# A nanobody on the helical face of an AraC/XylS-type domain

How does a binder grip a surface that is both greasy and strongly basic? The target is an HTH araC/xylS-type domain-containing protein from Bacteroidota; domains of this family typically bind DNA. The site is mostly helical. Arg10, Arg65, Lys72 and Lys103 give it positive charge, with His55 and His56 in a loop nearby. Among them lie the hydrophobic side chains of Leu14, Phe54, Phe61 and Phe104, and two acids, Glu53 and Glu64. A binder has to cover the greasy parts while answering the charges.

All structures and binding effects described here are computed predictions, not measurements.

Target sequence: MKPPKIQSNREKTLSVQQYILDNLEDPRLGGLRELSERFYITAKTLNRVFKKEFHHTIPQFIKERRLQQAYKLLSQEGKQVQEVAILIGYTTADSFSKAFKKKFGQLPGSLKRIP

The binder is a nanobody, which reaches the target through three loops, CDR1, CDR2 and CDR3. Its residues are numbered sequentially along the chain shown.

Starting nanobody: QVQLQESGGGTVQPGGSLKLSCSAAPEIASRINIMGWFRQAPGQEREFVAGIYLDIGKTYYADSVKGRFTISRDNAMNAVYLQMNSVKAEDTAVYYCAATARLKFSRDEEDYDYWGQGTQVTVSS

Computed backbone of the complex, before any changes:
Amino acid sequence: MKPPKIQSNREKTLSVQQYILDNLEDPRLGGLRELSERFYITAKTLNRVFKKEFHHTIPQFIKERRLQQAYKLLSQEGKQVQEVAILIGYTTADSFSKAFKKKFGQLPGSLKRIP
Amino acid sequence: QVQLQESGGGTVQPGGSLKLSCSAAPEIASRINIMGWFRQAPGQEREFVAGIYLDIGKTYYADSVKGRFTISRDNAMNAVYLQMNSVKAEDTAVYYCAATARLKFSRDEEDYDYWGQGTQVTVSS
Repeated sequence: MKPPKIQSNREKTLSVQQYILDNLEDPRLGGLRELSERFYITAKTLNRVFKKEFHHTIPQFIKERRLQQAYKLLSQEGKQVQEVAILIGYTTADSFSKAFKKKFGQLPGSLKRIP
Repeated sequence: QVQLQESGGGTVQPGGSLKLSCSAAPEIASRINIMGWFRQAPGQEREFVAGIYLDIGKTYYADSVKGRFTISRDNAMNAVYLQMNSVKAEDTAVYYCAATARLKFSRDEEDYDYWGQGTQVTVSS
């Protein structure tokens, strides 16, 4: 027997988005089985609705948000490039630097600290 | 229903300054990641002017306005501003505020989800 209080797939997907933002540092983030079970939505439906709402697949969304977080850490906190790469889940500073430059048009080591 | 509201348009002399404002309605403010300004002069296509990542503050400018215009944000007010300095006759246009939930910056108007109604800026001697 299912209760009448049913969250819509859109509401569940918004909750997934917030969960992702709250857990960006977790290297296991984005596992569709866990998200599907946690939020009571099939992986297929979640992927479709998430892309519709956020213009990105879940992996793309995580990647883009982690790179934005890296920009903030480098520009505002003065962290080292290799330190930031590890914090946001890259295995090497080189792969991080390539992704960062592709997104922002400059290498992570070239960022000036924001006063 | 108004999701983006521009203000601050008007007439300004060449070499003068003007500040445009745009506020985002609360129902979209939590979903948008990039806001920007486009402009359209009579008989021309709408063109990108300036953009900003709301979360991190990184800015982008059309070459024609670099050094003269500054985009800024006030996240507490869900607003962005365009400070227009050293204005020229070719800056005369309707200026539109735009916003998107996308996380990749784009100068292409097709990539923006929300649009204001526009505010007229007229540079006249």

Each mutant carries one change to the parent sequence, the best design so far. A change predicted to improve binding is kept; any other is dropped.

## CDR3 beside His55 and Glu64

The first mutant carries p.Asp113Lys, late in CDR3. It is predicted to bind more weakly than the parent sequence, which stays as it is. Asp113 hydrogen-bonds to the target's His55. With lysine, the model gives no reliable placement for the side chain, so no replacement contact can be claimed. Swapping an acid for a base on this largely basic surface probably contributes.

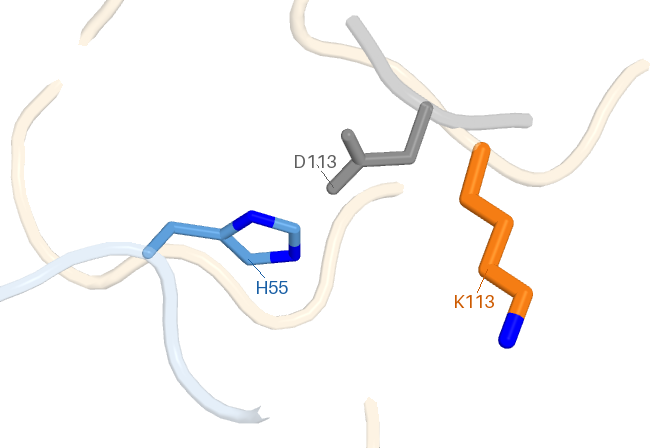
Close-up of p.Asp113Lys, with the old side chain in gray, the new one in orange and the target's His55 in blue. These views use one predicted model apiece and draw its polar contacts as dashes; the text follows the consensus of the predictions, so the two can differ.

The next mutant carries p.Lys104Gln, in the middle of CDR3. Predicted affinity increases by a large margin, and the change is kept. Lys104 rests against the target's Glu64; Gln104 touches both Glu64 and His56. A likely reason is that glutamine stays polar without adding another positive charge near the target's Lys103.

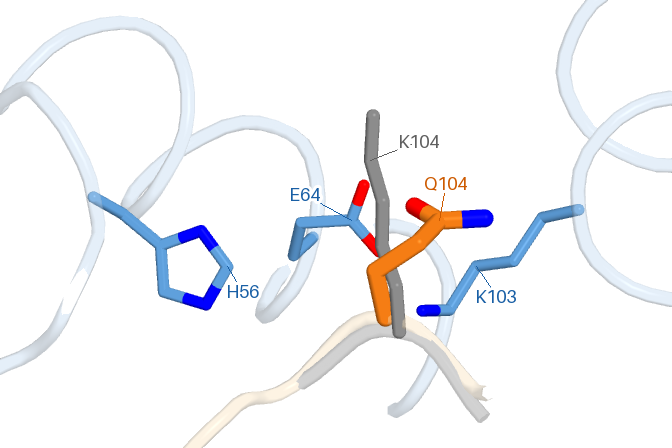
Close-up of p.Lys104Gln beside the target's His56, Glu64 and Lys103.

## CDR2 at Phe104 and the Leu103 contact

In CDR2, the change is p.Lys58Ile. It is expected to hurt binding, so Lys58 remains. Both side chains lie against the target's Tyr71 and Phe104, but isoleucine loses lysine's hydrogen bond to Gln106. Nearby, the binder's Tyr53 also loses its hydrogen bond to Lys103 and its packing on Phe104. New CDR1 contacts, from Ser30 to Gln17 and from Arg31 to Leu14 and Phe54, do not make up the difference. The missing polar group at position 58 is a plausible cause.

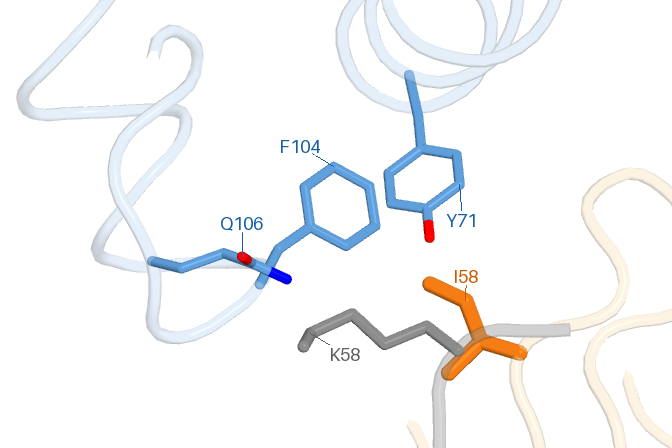
Close-up of p.Lys58Ile beside the target's Tyr71, Phe104 and Gln106.

The next mutant carries p.Leu103Tyr, in CDR3. The change is predicted to destabilize the complex strongly, and it is dropped. Leu103 nestles among the target's His56, Phe61, Glu64 and Arg65, while its backbone hydrogen-bonds to His56 and Lys103. Tyrosine keeps the backbone bonds and the packing on Phe61 and Arg65, but trades His56 and Glu64 for Gln68. The larger ring probably fits this spot poorly.

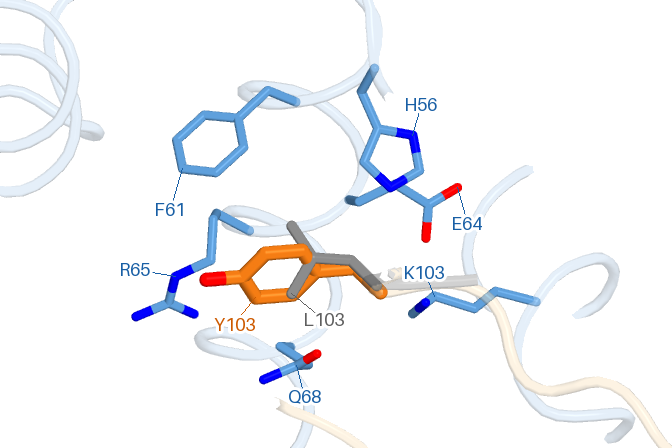
Close-up of p.Leu103Tyr among target residues including His56, Phe61, Glu64 and Arg65.

At the same position, p.Leu103Ile is a much gentler change. Even so, this mutant is predicted to bind more weakly, and leucine stays. Isoleucine keeps every contact listed for leucine, both the backbone bonds and the packing, so the contacts do not explain the loss.

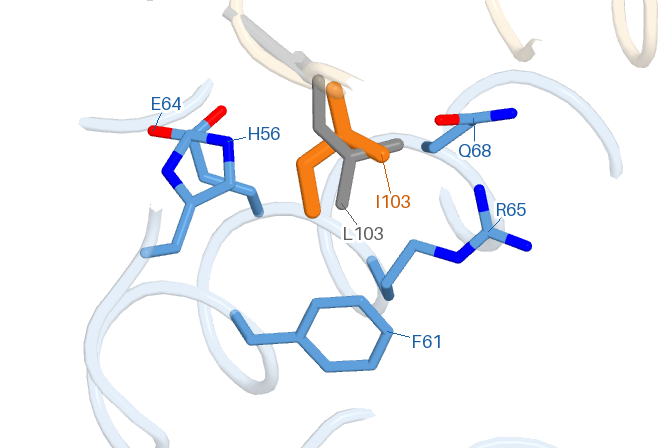
Close-up of p.Leu103Ile among target residues including His56, Phe61, Glu64 and Arg65.

Back in CDR2, the change is p.Asp55Glu, which lengthens an acid by one carbon. Predicted affinity decreases, and aspartate is retained. Asp55 makes only slight contact with the target's Gln68 and Lys72, whereas Glu55 forms a salt bridge with Lys72. That gain points the other way from the prediction, so the contacts leave this result unexplained.

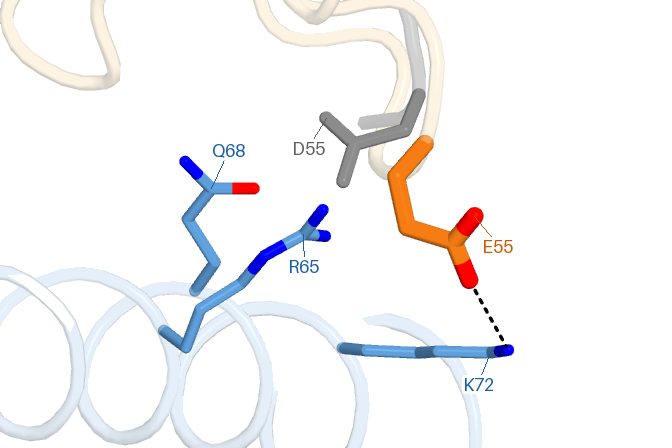
Close-up of p.Asp55Glu beside the target's Arg65, Gln68 and Lys72.

## The middle of CDR3 and its approach

The next change, p.Gln104Pro, returns to the position that now holds glutamine. It is predicted to destabilize the complex by a wide margin, and the parent sequence stands. Gln104 packs on the target's His56 and Glu64, but the proline side chain has no dependable modelled position. Proline is rigid and its side chain cannot hydrogen-bond, which may suit this polar spot badly.

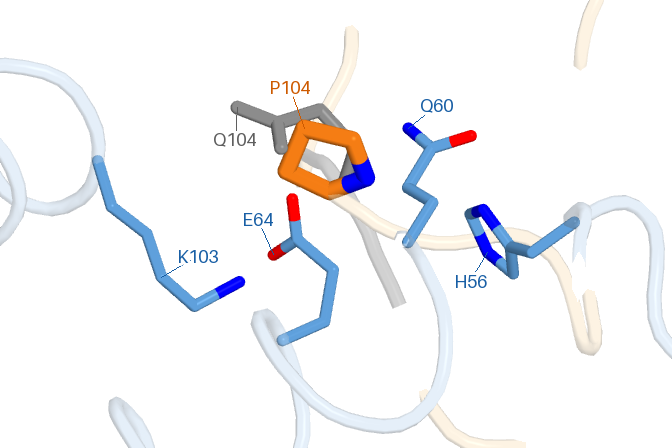
Close-up of p.Gln104Pro, laid onto the earlier design's pose, near the target's His56, Gln60, Glu64 and Lys103.

Also at this position, p.Gln104Tyr brings in a large aromatic ring. This mutant is predicted to bind far more weakly, so glutamine stays again. Here too the new side chain cannot be placed with confidence, and the packing of Gln104 on His56 and Glu64 has no visible substitute. Tyrosine's bulk is one possible reason.

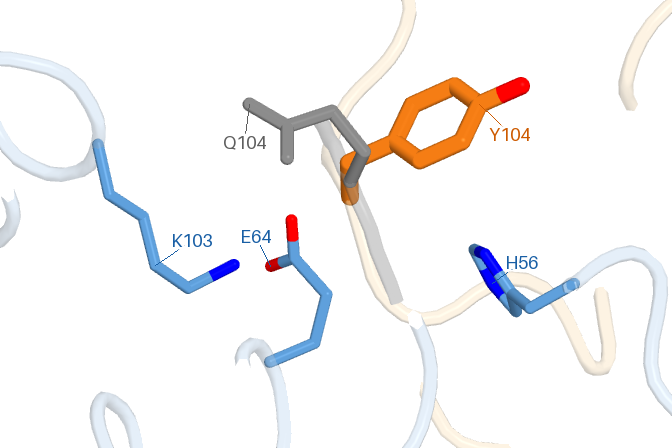
Close-up of p.Gln104Tyr beside the target's His56, Glu64 and Lys103.

Earlier in CDR3, the change is p.Ala101Pro. It is expected to help, and Pro101 joins the parent sequence. Ala101 only grazes the target's Phe54 and His55, while Pro101 packs against both. Elsewhere, the binder's Asn33 gains a hydrogen bond to Gln68 and Asp113 packs on His55, although Tyr53 loses its bond to Lys103 and Gln104 its packing on Glu64. Proline's larger nonpolar surface probably suits the neighboring phenylalanine.

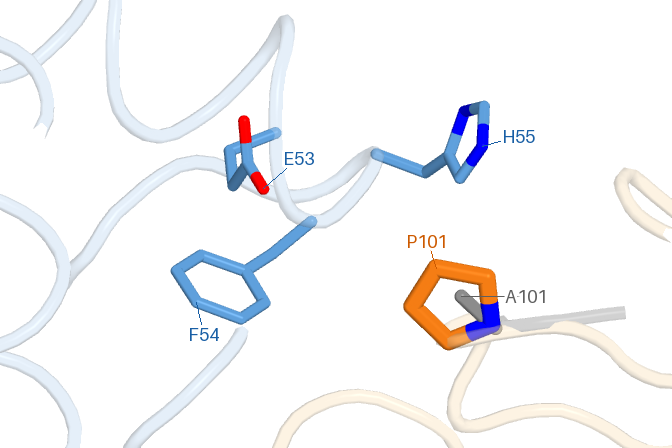
Close-up of p.Ala101Pro beside the target's Glu53, Phe54 and His55.

## CDR2 and CDR1 around Gln68

In CDR2, p.Ile56Leu exchanges two side chains of equal size but different branching. Predicted affinity drops sharply, and isoleucine remains. Ile56 packs on the target's Gln68, Tyr71 and Phe104, and its backbone hydrogen-bonds to Gln76. Leucine keeps the packing and adds Lys72, but the backbone bond disappears. Around it, Asn33 loses its bond to Gln68, Tyr53 its packing on Gln68, and Pro101 its packing on Phe54, while Tyr53 regains Lys103 and Gln104 regains Glu64. The different branching may disturb how the loop settles.

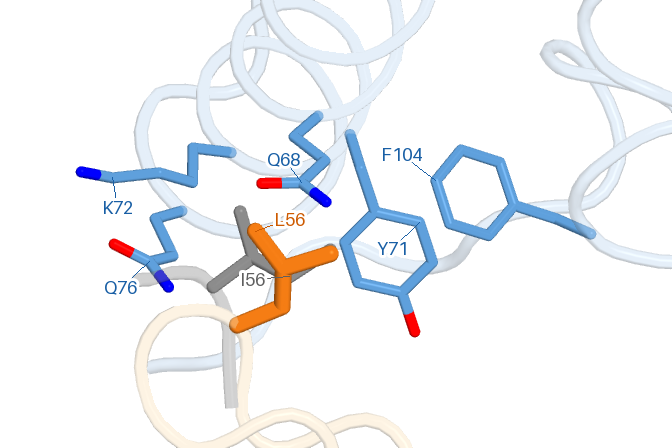
Close-up of p.Ile56Leu beside the target's Gln68, Tyr71, Lys72, Gln76 and Phe104.

In CDR1, the change is p.Asn33Asp. This mutant is predicted to bind more tightly, and Asp33 is carried forward. Asn33 hydrogen-bonds to the target's Arg65 and Gln68. Aspartate keeps the bond to Gln68 and adds a salt bridge and packing with Arg65. Asp55 also gains a hydrogen bond to Gln68, and Ile56 reaches Lys72. A negative charge facing arginine is the likely benefit.

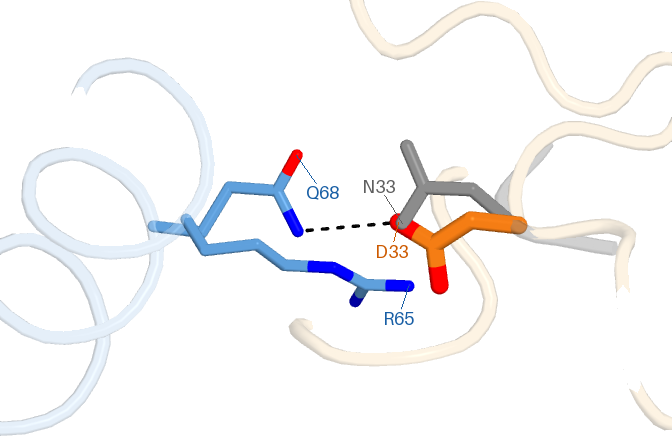
Close-up of p.Asn33Asp beside the target's Arg65 and Gln68.

## Three loops around Arg65 and Gln68

The next mutant carries p.Leu103Phe in CDR3. It is predicted to destabilize the complex strongly, and leucine is kept. Phenylalanine still packs on the target's His56, Phe61 and Glu64 and touches Gln60, but it loses Arg65 and the backbone bond to His56. The binder's Asp55 and Gln104 also lose hydrogen bonds, to Gln68 and Glu64 respectively. As with tyrosine, an aromatic ring seems too bulky here.

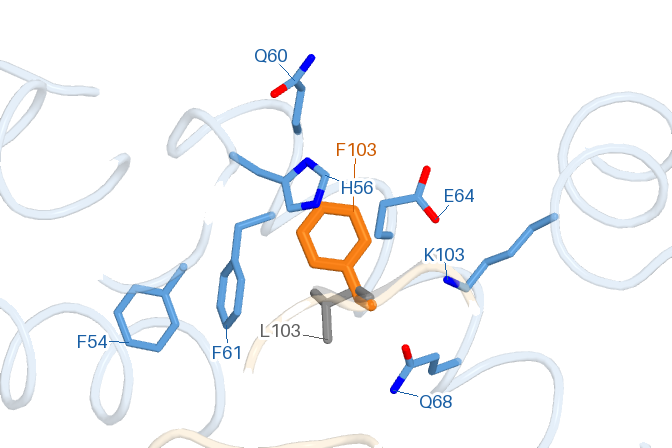
Close-up of p.Leu103Phe among target residues including His56, Gln60, Phe61 and Glu64.

In CDR2, the change is p.Tyr53Glu. It is expected to hurt binding badly, so Tyr53 stays. The tyrosine packs on the target's Gln68 and Phe104; glutamate scarcely meets either. Asp33 also loses its packing on Arg65, Asp55 its bond to Gln68, and Lys58 its packing on Phe104. Losing the aromatic ring beside Phe104 probably matters.

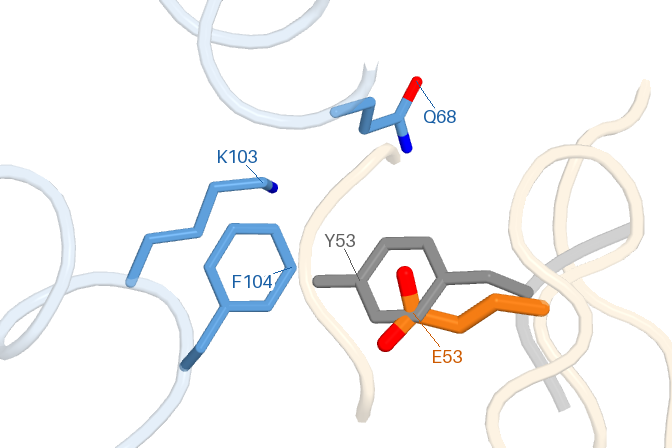
Close-up of p.Tyr53Glu beside the target's Gln68, Lys103 and Phe104.

Two positions along CDR2, p.Asp55Leu replaces an acid with a greasy side chain. Predicted affinity decreases greatly, and the change is dropped. In the current parent sequence, Asp55 forms salt bridges with the target's Arg65 and Lys72 and a hydrogen bond to Gln68. Leu55 makes only faint contact with Arg65 and Gln68, and Tyr53 loses its packing on Phe104. Leucine cannot answer the two positive charges, a likely reason for the loss.

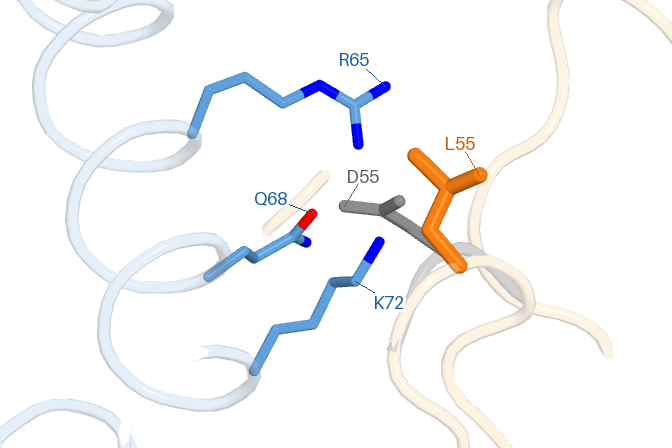
Close-up of p.Asp55Leu beside the target's Arg65, Gln68 and Lys72.

In CDR1, the change is p.Asp33Trp. This mutant is predicted to bind much more weakly, and Asp33 stays. Tryptophan packs on the target's Leu21 and Arg65, but the salt bridge to Arg65 and the hydrogen bond to Gln68 are gone. The backbone of Leu103 gains a bond to Gln68, while Arg31, Asp55 and Ile56 lose contacts with Phe54, Gln68 and Lys72 respectively. The missing negative charge is a reasonable explanation.

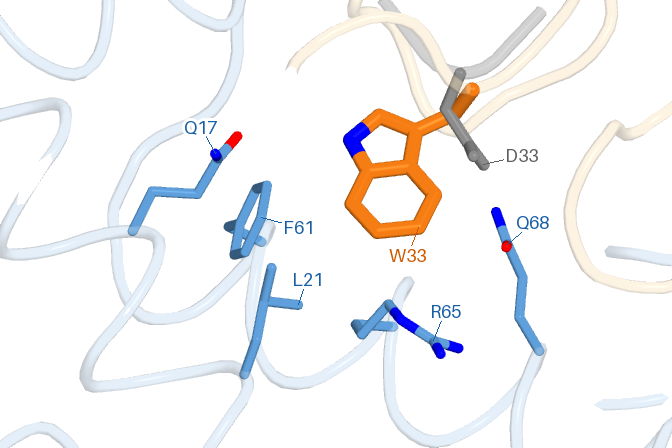
Close-up of p.Asp33Trp among target residues including Leu21, Arg65 and Gln68.

## Arg102, Lys58 and Asp33

In CDR3, the change is p.Arg102His. It is expected to hurt binding, and arginine remains. Both side chains pack on the target's His55. Next door, the side chain of Gln104 swaps its hydrogen bond to Glu64 for one to the backbone of Lys103. That swap may contribute, but the contacts give no clear explanation.

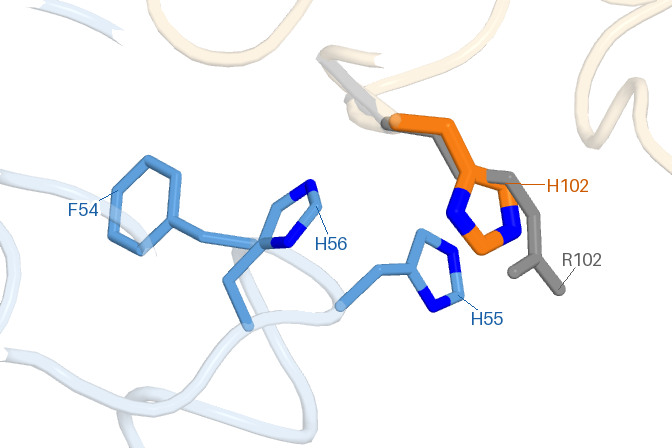
Close-up of p.Arg102His beside the target's Phe54, His55 and His56.

In CDR2, p.Lys58Arg exchanges one positive side chain for another. Predicted affinity is essentially unchanged, and the parent sequence keeps lysine. Arg58 retains the packing on the target's Tyr71 and Phe104 and the bond to Gln106, and adds a hydrogen bond to the backbone of Phe104. The similar chemistry fits the similar result, though the extra bond brings no predicted gain.

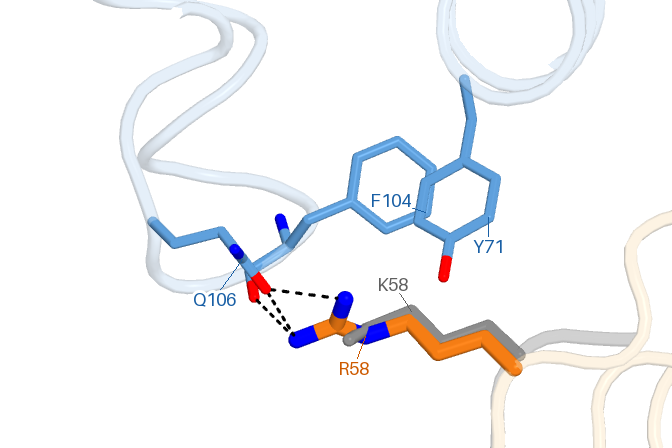
Close-up of p.Lys58Arg beside the target's Tyr71, Phe104 and Gln106.

The next mutant carries p.Asp33Pro in CDR1. It is predicted to destabilize the complex strongly, so aspartate stays. The proline has no trustworthy modelled position, and its side chain offers neither the charge for Arg65 nor the hydrogen bond to Gln68 that Asp33 supplies. That lost polarity is probably part of the cost.

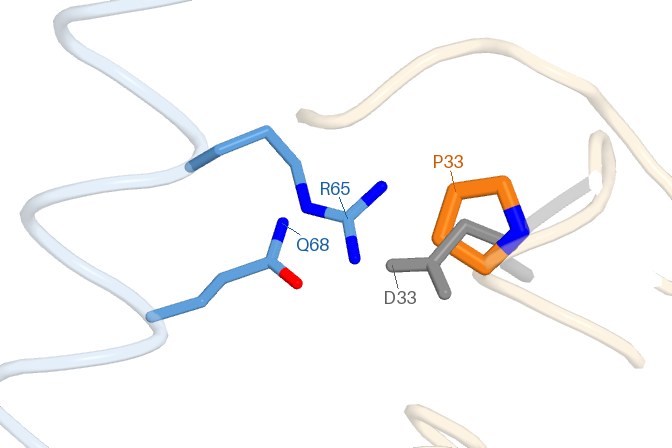
Close-up of p.Asp33Pro beside the target's Arg65 and Gln68.

## The best design and what the site wants

The best design combines p.Lys104Gln, p.Ala101Pro and p.Asn33Asp, and is predicted to bind far more tightly than the starting nanobody.

Final nanobody: QVQLQESGGGTVQPGGSLKLSCSAAPEIASRIDIMGWFRQAPGQEREFVAGIYLDIGKTYYADSVKGRFTISRDNAMNAVYLQMNSVKAEDTAVYYCAATPRLQFSRDEEDYDYWGQGTQVTVSS

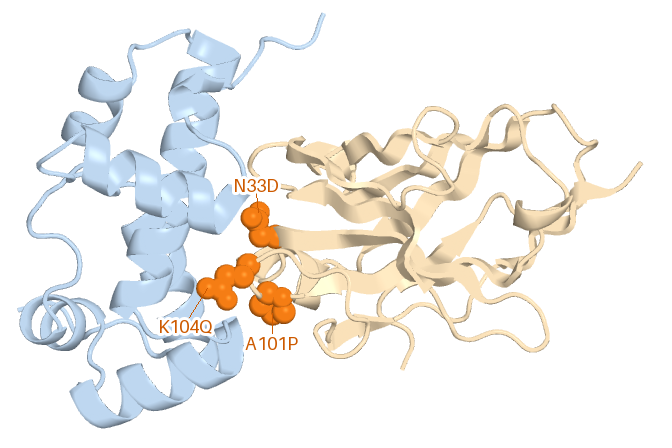
The whole final complex, with the target in pale blue, the binder in pale orange and the side chains that differ from the start as orange spheres.

The predictions favor acids facing the target's Arg65, Gln68 and Lys72. At position 33, aspartate is predicted to do better than asparagine, and tryptophan and proline far worse. At position 55, aspartate is preferred; glutamate is expected to cost something despite its salt bridge, and leucine much more. Asp113, beside His55, is better left as an acid than changed to lysine, by the same predictions.

The greasy contacts call for particular shapes. Position 103 favors leucine: isoleucine is predicted to be weaker, and the aromatic rings tried much worse. Position 56 favors isoleucine over leucine, and position 53 favors tyrosine over glutamate. Proline at 101 is predicted to improve on alanine, though no other side chain is tested there.

The remaining positions favor polar groups. Position 104 favors glutamine over lysine, proline or tyrosine. Position 58 accepts lysine or arginine but not isoleucine as readily, and position 102 prefers arginine to histidine for reasons that remain unclear. On this site, the predictions advise against removing an acid that faces a basic residue, putting an aromatic ring at position 103, and assuming that one more contact will raise the predicted affinity.